Biochemist: The target is UDP-glucose 4-epimerase from Idiomarinaceae, possibly just one domain of it.

Target sequence: MDDSRKYVGITGASGFVGRALVHGLMEKNQSVLSFTRHHNEESAVAEYFLDLNDSSFDVSNPLTRVHTLVHCAARAHVMNEDEVDPLDAYLTSNTYPTLRLAEQAAHSGVKRFIYISSIKALGESTTRREALKHDSPLQPEDAYGVSKANAEIGLREIAERTGVEVVIIRPPLVYGPGVKANFASLMGLANRNLPLPLGSLRNRRSFVAINNLVDLIVTCIKMPEAANQTFMVSDDADVSTSELLSAMTRAYGKKPRLLPFPPSILSLGARLLGKRAIADRLLGSLQVDIEHTKNTLGWKPKVNLETVLKEMARDSVV

Starting minibinder: SDKELEELVRKFFKELAEKNGGDPDILKEFADELLKFIKTFSKEQKEMMKEYLRYMIDYLDKFYNS

The predicted pose of the binder on its target:
Amino acid sequence: MDDSRKYVGITGASGFVGRALVHGLMEKNQSVLSFTRHHNEESAVAEYFLDLNDSSFDVSNPLTRVHTLVHCAARAHVMNEDEVDPLDAYLTSNTYPTLRLAEQAAHSGVKRFIYISSIKALGESTTRREALKHDSPLQPEDAYGVSKANAEIGLREIAERTGVEVVIIRPPLVYGPGVKANFASLMGLANRNLPLPLGSLRNRRSFVAINNLVDLIVTCIKMPEAANQTFMVSDDADVSTSELLSAMTRAYGKKPRLLPFPPSILSLGARLLGKRAIADRLLGSLQVDIEHTKNTLGWKPKVNLETVLKEMARDSVV
Amino acid sequence: SDKELEELVRKFFKELAEKNGGDPDILKEFADELLKFIKTFSKEQKEMMKEYLRYMIDYLDKFYNS
């Protein structure tokens, strides 16, 4: 019998990254097996039931048909702020299921386990430090980041013990058509084109277009050089908050109207109102260094911010 | 006019202190420093600043309830 391991397995296929990955793999005629809680009889790909919150889940059997498993599923939102222990909630929903899944994948003969981590495993600011690298120390600043960092540690231990190839990918904020939350809100604000006191920011922030992230994931599925590596990813074109807002407004065909406030005035005002933490995130830097990704894989981003923002602007117009 | 701009700045920070909190004397001092900086704006930039302040004051007046 020919080798029956024809599938790329995916968790989290209903999420932003997972949906885009399924689409990208289908365009390349790759067989996909989606592990999901919600069966969709109209799905274009094979599905298998998986509830990551069920501590007794066992997907060992379908994993015998999978050569590479891409784990995109994760709890990213602080939906349960009222929970007594948010860290325990994130560990239970992100860390432990990830490690349990990776154990089953290794013992079922899956060759490669690709984990979609986050820059938050390393930290949330580079205002006072160098850009974050693949070998930067893990310094998470919130419970979500801790859960991701702990999963990375456990996955490396599993790889060392079992021989499964673990690939860790740490994206910054991912954007593109269908993005929600703060990025979508910022696009709406840019479309209104109100004058804003955000014209002189000099911070540097890394972003990654969904198309570029998917391209890197697909590269990591194919290339032997990805084995047991940790990759930072970005569009390789850091921008200030001012540049981002201007690019968003231009994507709607409008001229930006940003007032040239010194960042120090904005920081002082935010501090006086007790909003320093929020202002630090808006005004601060968060850069990733992708030299290791480029050198190891020969990888380059395929699309730029302007192109993707124009696509997003068209999708929001009737 | 510059007088209208000053009135808008002072109205905004007064309403902000009333609705969001914070030390009103410190916020008034911050508004004074902001006004010194805004005086260096071009005519076009000053008009944009008035538009921004009018929007923010209107937002606060529409019953900010969070």

What is the site like?

Structural biologist: Mostly hydrophobic. The target offers a loop at Pro195, Leu196 and Pro197, another running from Lys255 and Arg257 through Leu259, Pro260, Phe261 and Pro262, and a helical stretch bearing Ile265, Leu268, Leu272 and Leu273. The binder meets these with three helices. All structures and binding effects here are computed, and none has been checked by experiment.

Biochemist: What does F30L, in the binder's second helix, do?

Structural biologist: The prediction is essentially unchanged, so the starting design remains the running best. Phe30 covers the target's Ile265, Leu268, Gly269 and Leu272, while leucine keeps only Leu268. The ring's broad coverage seems dispensable.

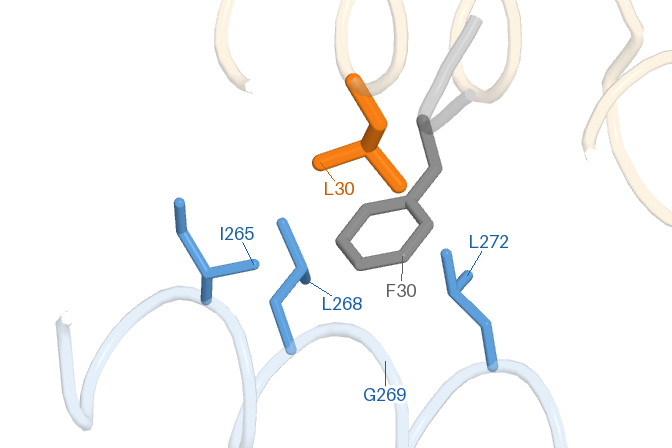
F30L near target Ile265, Leu268, Gly269 and Leu272, with the old side chain gray, the new one orange and target residues blue. In every panel, a dashed line is a polar contact in that particular model; only those that persist from model to model count as bonds in the text.

Biochemist: And Q45I, in the third helix?

Structural biologist: That variant comes out behind in the prediction. Gln45 rests against the target's Pro260, but with isoleucine the binder cannot be placed reliably, leaving the cause uncertain.

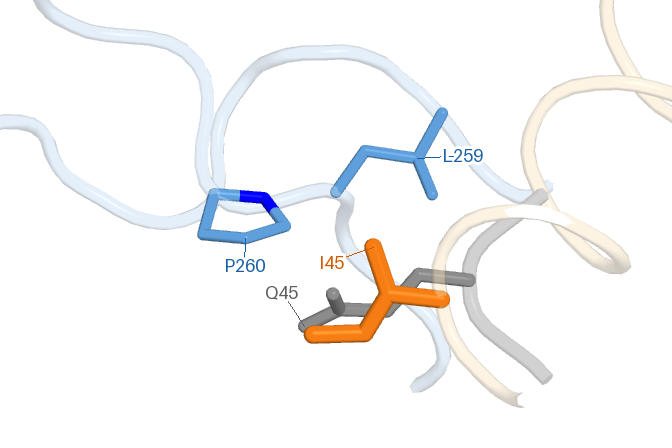
Q45I beside target Leu259 and Pro260.

Biochemist: What about F30K?

Structural biologist: It is expected to enhance affinity and becomes the running best. Lys30 retains only target Ile265 from the ring's contacts, but the binder shifts. Its Phe13 now reaches Ile265, Asn20 reaches Leu272 and Leu27 reaches Leu268, while Ile26, Phe37 and Phe41 lose some contact. The benefit may come from that repositioning.

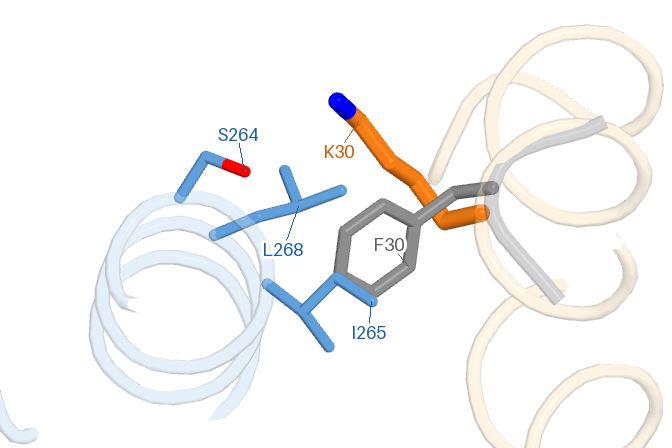
F30K near target Ser264, Ile265 and Leu268, with the old binder laid onto the new pose.

Biochemist: With Lys30 in place, how does N20T fare in the first helix?

Structural biologist: It comes out ahead in the prediction and is carried forward. Asn20 touches target Leu272 and hydrogen-bonds to its backbone; threonine keeps just the packing. Binder Lys30 gains Leu268, though Glu44 loses its salt bridge to target Lys255 and Tyr52 leaves Phe261. Threonine's methyl group may suit this leucine-rich patch.

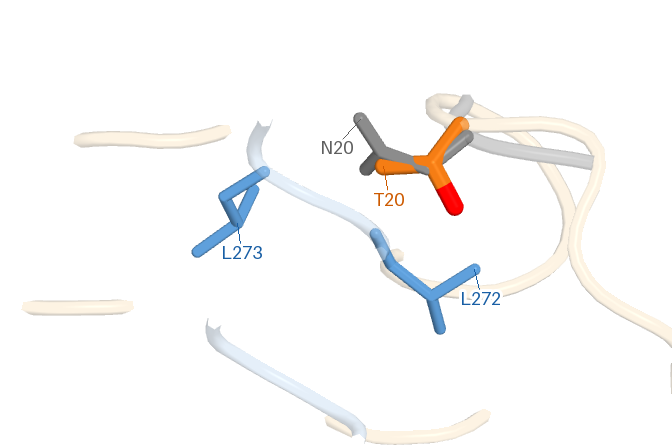
N20T beside target Leu272 and Leu273.

Biochemist: What happens with E44D, in the third helix?

Structural biologist: The model sees no real difference, so Glu44 stays. It only grazes the target's Lys255 in the running best, and the shorter aspartate makes no lasting contact. There seems little to lose.

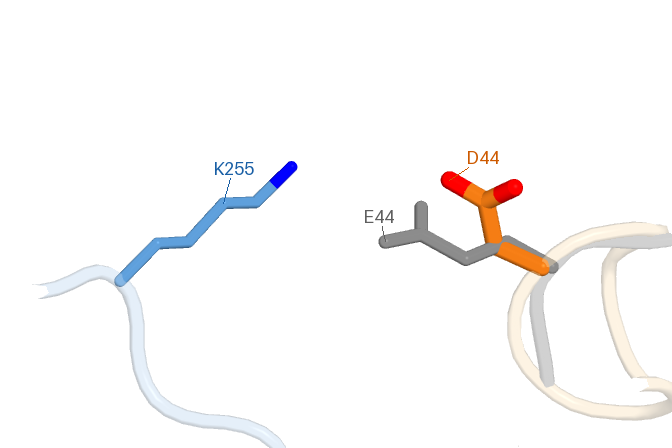
E44D near target Lys255.

Biochemist: And E51Y, further along that helix?

Structural biologist: It is computed to be strongly unfavorable. Glu51 lies against target Pro195 and forms a salt bridge with Arg257, and tyrosine sustains neither. Losing the negative charge opposite that arginine is a plausible cause.

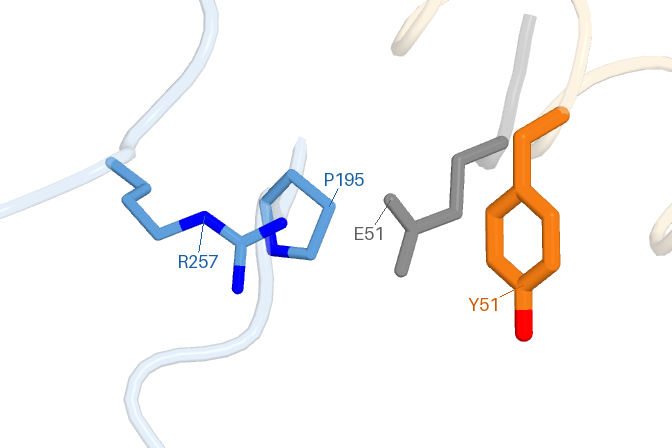
E51Y with target Pro195 and Arg257.

Biochemist: What does K30A do?

Structural biologist: It makes the binder less likely to bind, by the model. Lys30 lies along target Ile265 and Leu268, which alanine hardly reaches. The hydrocarbon part of lysine probably contributes, although leucine and phenylalanine show that greasiness alone doesn't account for its advantage.

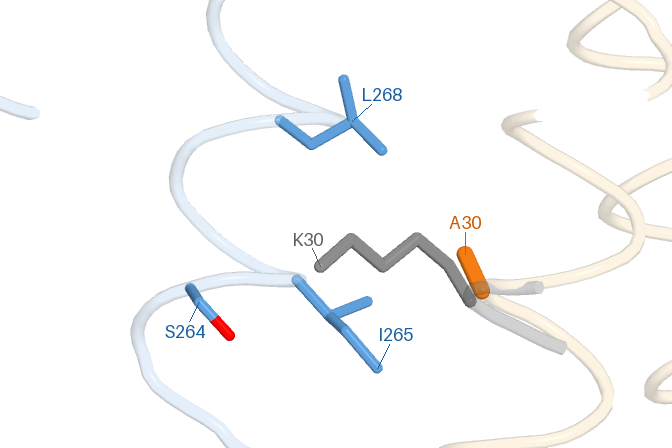
K30A near target Ser264, Ile265 and Leu268.

Biochemist: How about F13I, in the first helix?

Structural biologist: Expect reduced affinity, the model says. Phe13 touches the target's Ile265, and isoleucine loses that hold, presumably for lack of reach. Binder Leu34 picks up Ile265, but that and other gains apparently don't compensate.

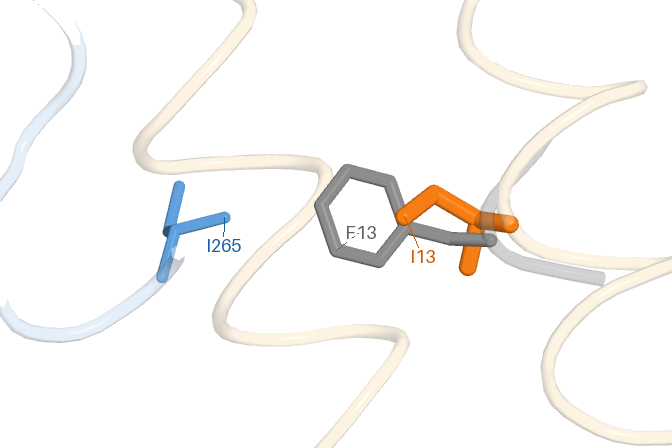
F13I opposite target Ile265.

Biochemist: And M56W, in the third helix?

Structural biologist: It comes out far behind in the prediction. Both side chains merely brush target Leu273, and binder Glu33 loses Ile265. Those contacts hardly explain so large a drop; the bulky ring might disturb the binder's own packing.

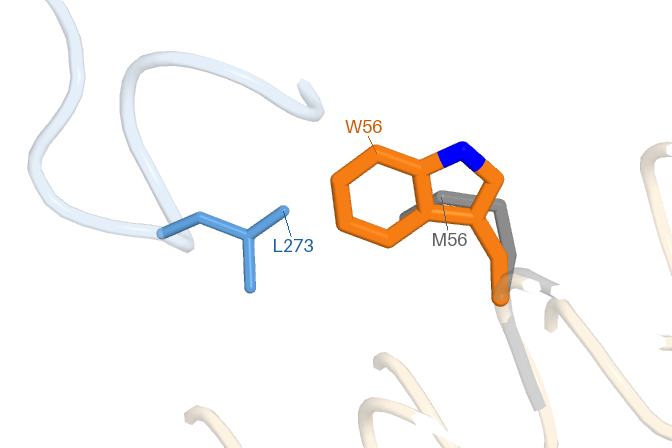
M56W near target Leu273.

Biochemist: What comes of L34Y, in the second helix?

Structural biologist: That mutation is expected to reduce affinity sharply. Leu34 sits against target Phe261. Tyrosine adds Pro262 and Ile265, but binder Lys30 and Glu33 both lose Ile265. The larger residue may gain its contacts by crowding out its neighbors.

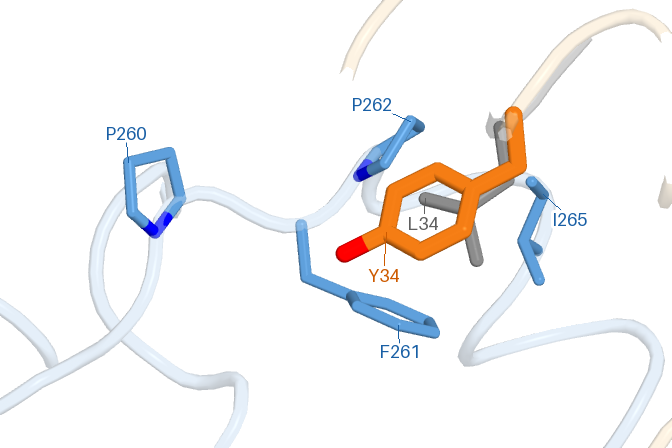
L34Y among target Pro260, Phe261, Pro262 and Ile265.

Biochemist: And F37Y, a turn along?

Structural biologist: It is computed to be about neutral, so Phe37 is retained. Either ring covers the target's Pro260, Phe261 and Pro262. Tyrosine adds a hydrogen bond to target Ser200, which perhaps only repays the cost of taking its hydroxyl out of water.

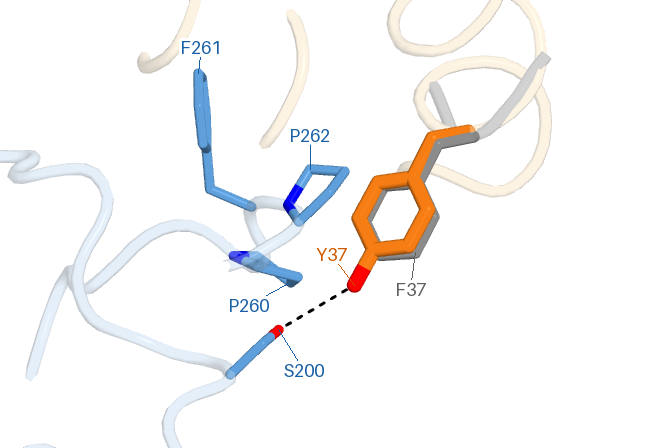
F37Y with target Ser200, Pro260, Phe261 and Pro262.

Biochemist: What about M49W, in the third helix?

Structural biologist: By the model, this variant is less likely to bind. Tryptophan meets target Leu259 and Phe261 just as methionine does, but binder Leu34 loses Phe261. A flexible chain may share that surface more easily than a rigid double ring.

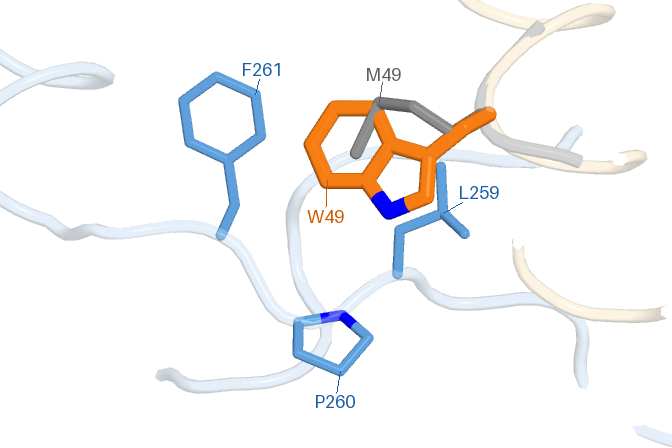
M49W beside target Leu259, Pro260 and Phe261.

Biochemist: How does L16Q fare, in the first helix?

Structural biologist: It is computed to be highly unfavorable. Leu16 nestles against target Leu272 and Leu273, whereas glutamine yields no dependable binding arrangement. A polar amide is probably a poor partner for those leucines.

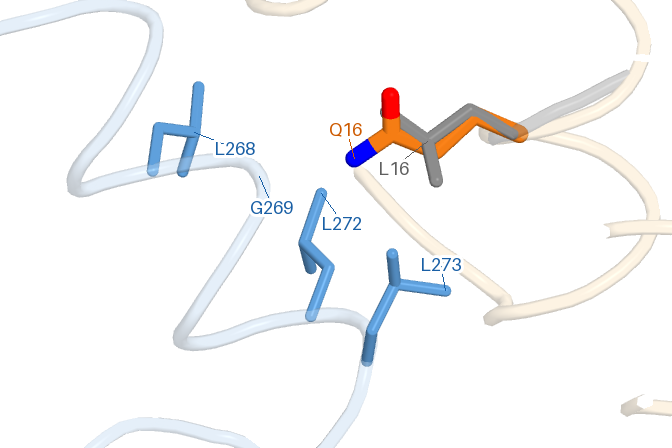
L16Q near target Leu268, Gly269, Leu272 and Leu273, with the variant laid onto the earlier design's pose.

Biochemist: And L16V?

Structural biologist: It comes out behind in the prediction, though less severely. Valine gives up target Leu273 and only skims Leu272. Binder Thr20 gains Leu273, but Lys30 and Glu33 lose Ile265. Position 16 seems to need both hydrophobicity and length.

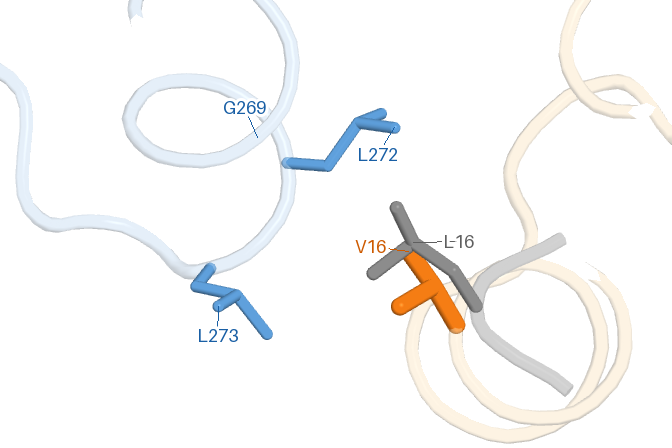
L16V near target Gly269, Leu272 and Leu273.

Biochemist: What does L34K do?

Structural biologist: It leaves the binder much less likely to bind, by the model. Leu34 contacts target Phe261, but with lysine no trustworthy complex emerges. Taken with tyrosine, this suggests the spot tolerates neither charge nor extra bulk.

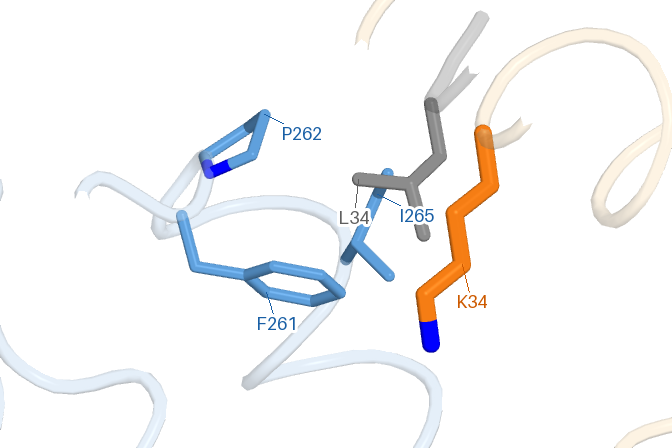
L34K near target Phe261, Pro262 and Ile265.

Biochemist: And F41Y, in the loop between the second and third helices?

Structural biologist: It is expected to enhance affinity and takes over as the running best. Phe41 touches target Pro260; tyrosine keeps that, adds Leu259 and hydrogen-bonds to the Pro260 backbone. Elsewhere, binder Leu34 gains Pro262, Tyr52 gains Leu196, and Glu44 pairs with Lys255 again. The hydroxyl plausibly anchors the ring against the target loop.

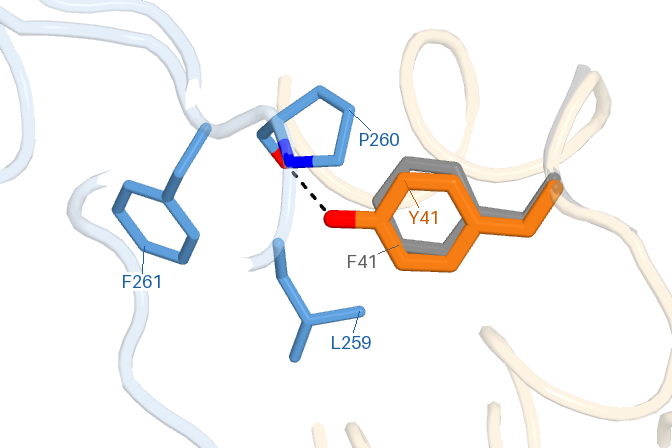
F41Y with target Leu259, Pro260 and Phe261.

Biochemist: Which design is best overall?

Structural biologist: The one combining F30K, N20T and F41Y. It comes out far ahead of the start in the prediction, with a confidently modeled interface.

Final sequence: SDKELEELVRKFFKELAEKTGGDPDILKEKADELLKFIKTYSKEQKEMMKEYLRYMIDYLDKFYNS

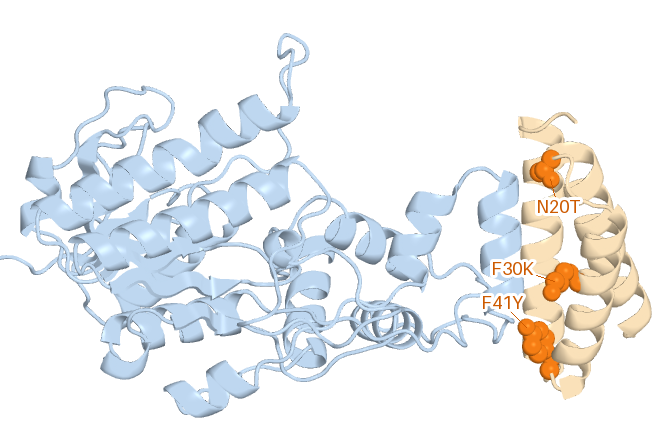
The final complex, with the target pale blue, the binder pale orange and side chains that differ from the start as orange spheres.

Biochemist: So what does this target want from a binder?

Structural biologist: The predictions favor well-fitted hydrophobic side chains with selected polar links. Against the target's helical stretch, they favor Phe13 for Ile265, Leu16 for Leu272 and Leu273, Thr20 beside Leu272, and Lys30 along Leu268. Around the target's Leu259 to Pro262, they favor Leu34, an aromatic ring at 37, Tyr41 with its backbone hydrogen bond, Gln45 and a flexible Met49. Binder Glu51 supplies the charge opposite Arg257, while Met48 and Tyr52 cover the loop starting at Pro195.

They disfavor shortening binder residues 13, 16 or 30, putting glutamine at 16, lysine at 34 or isoleucine at 45, and introducing large rings at 34, 49, 51 or 56. Extra contacts or hydrogen bonds alone don't guarantee a better prediction, so judge each side chain together with what its neighbors gain or lose.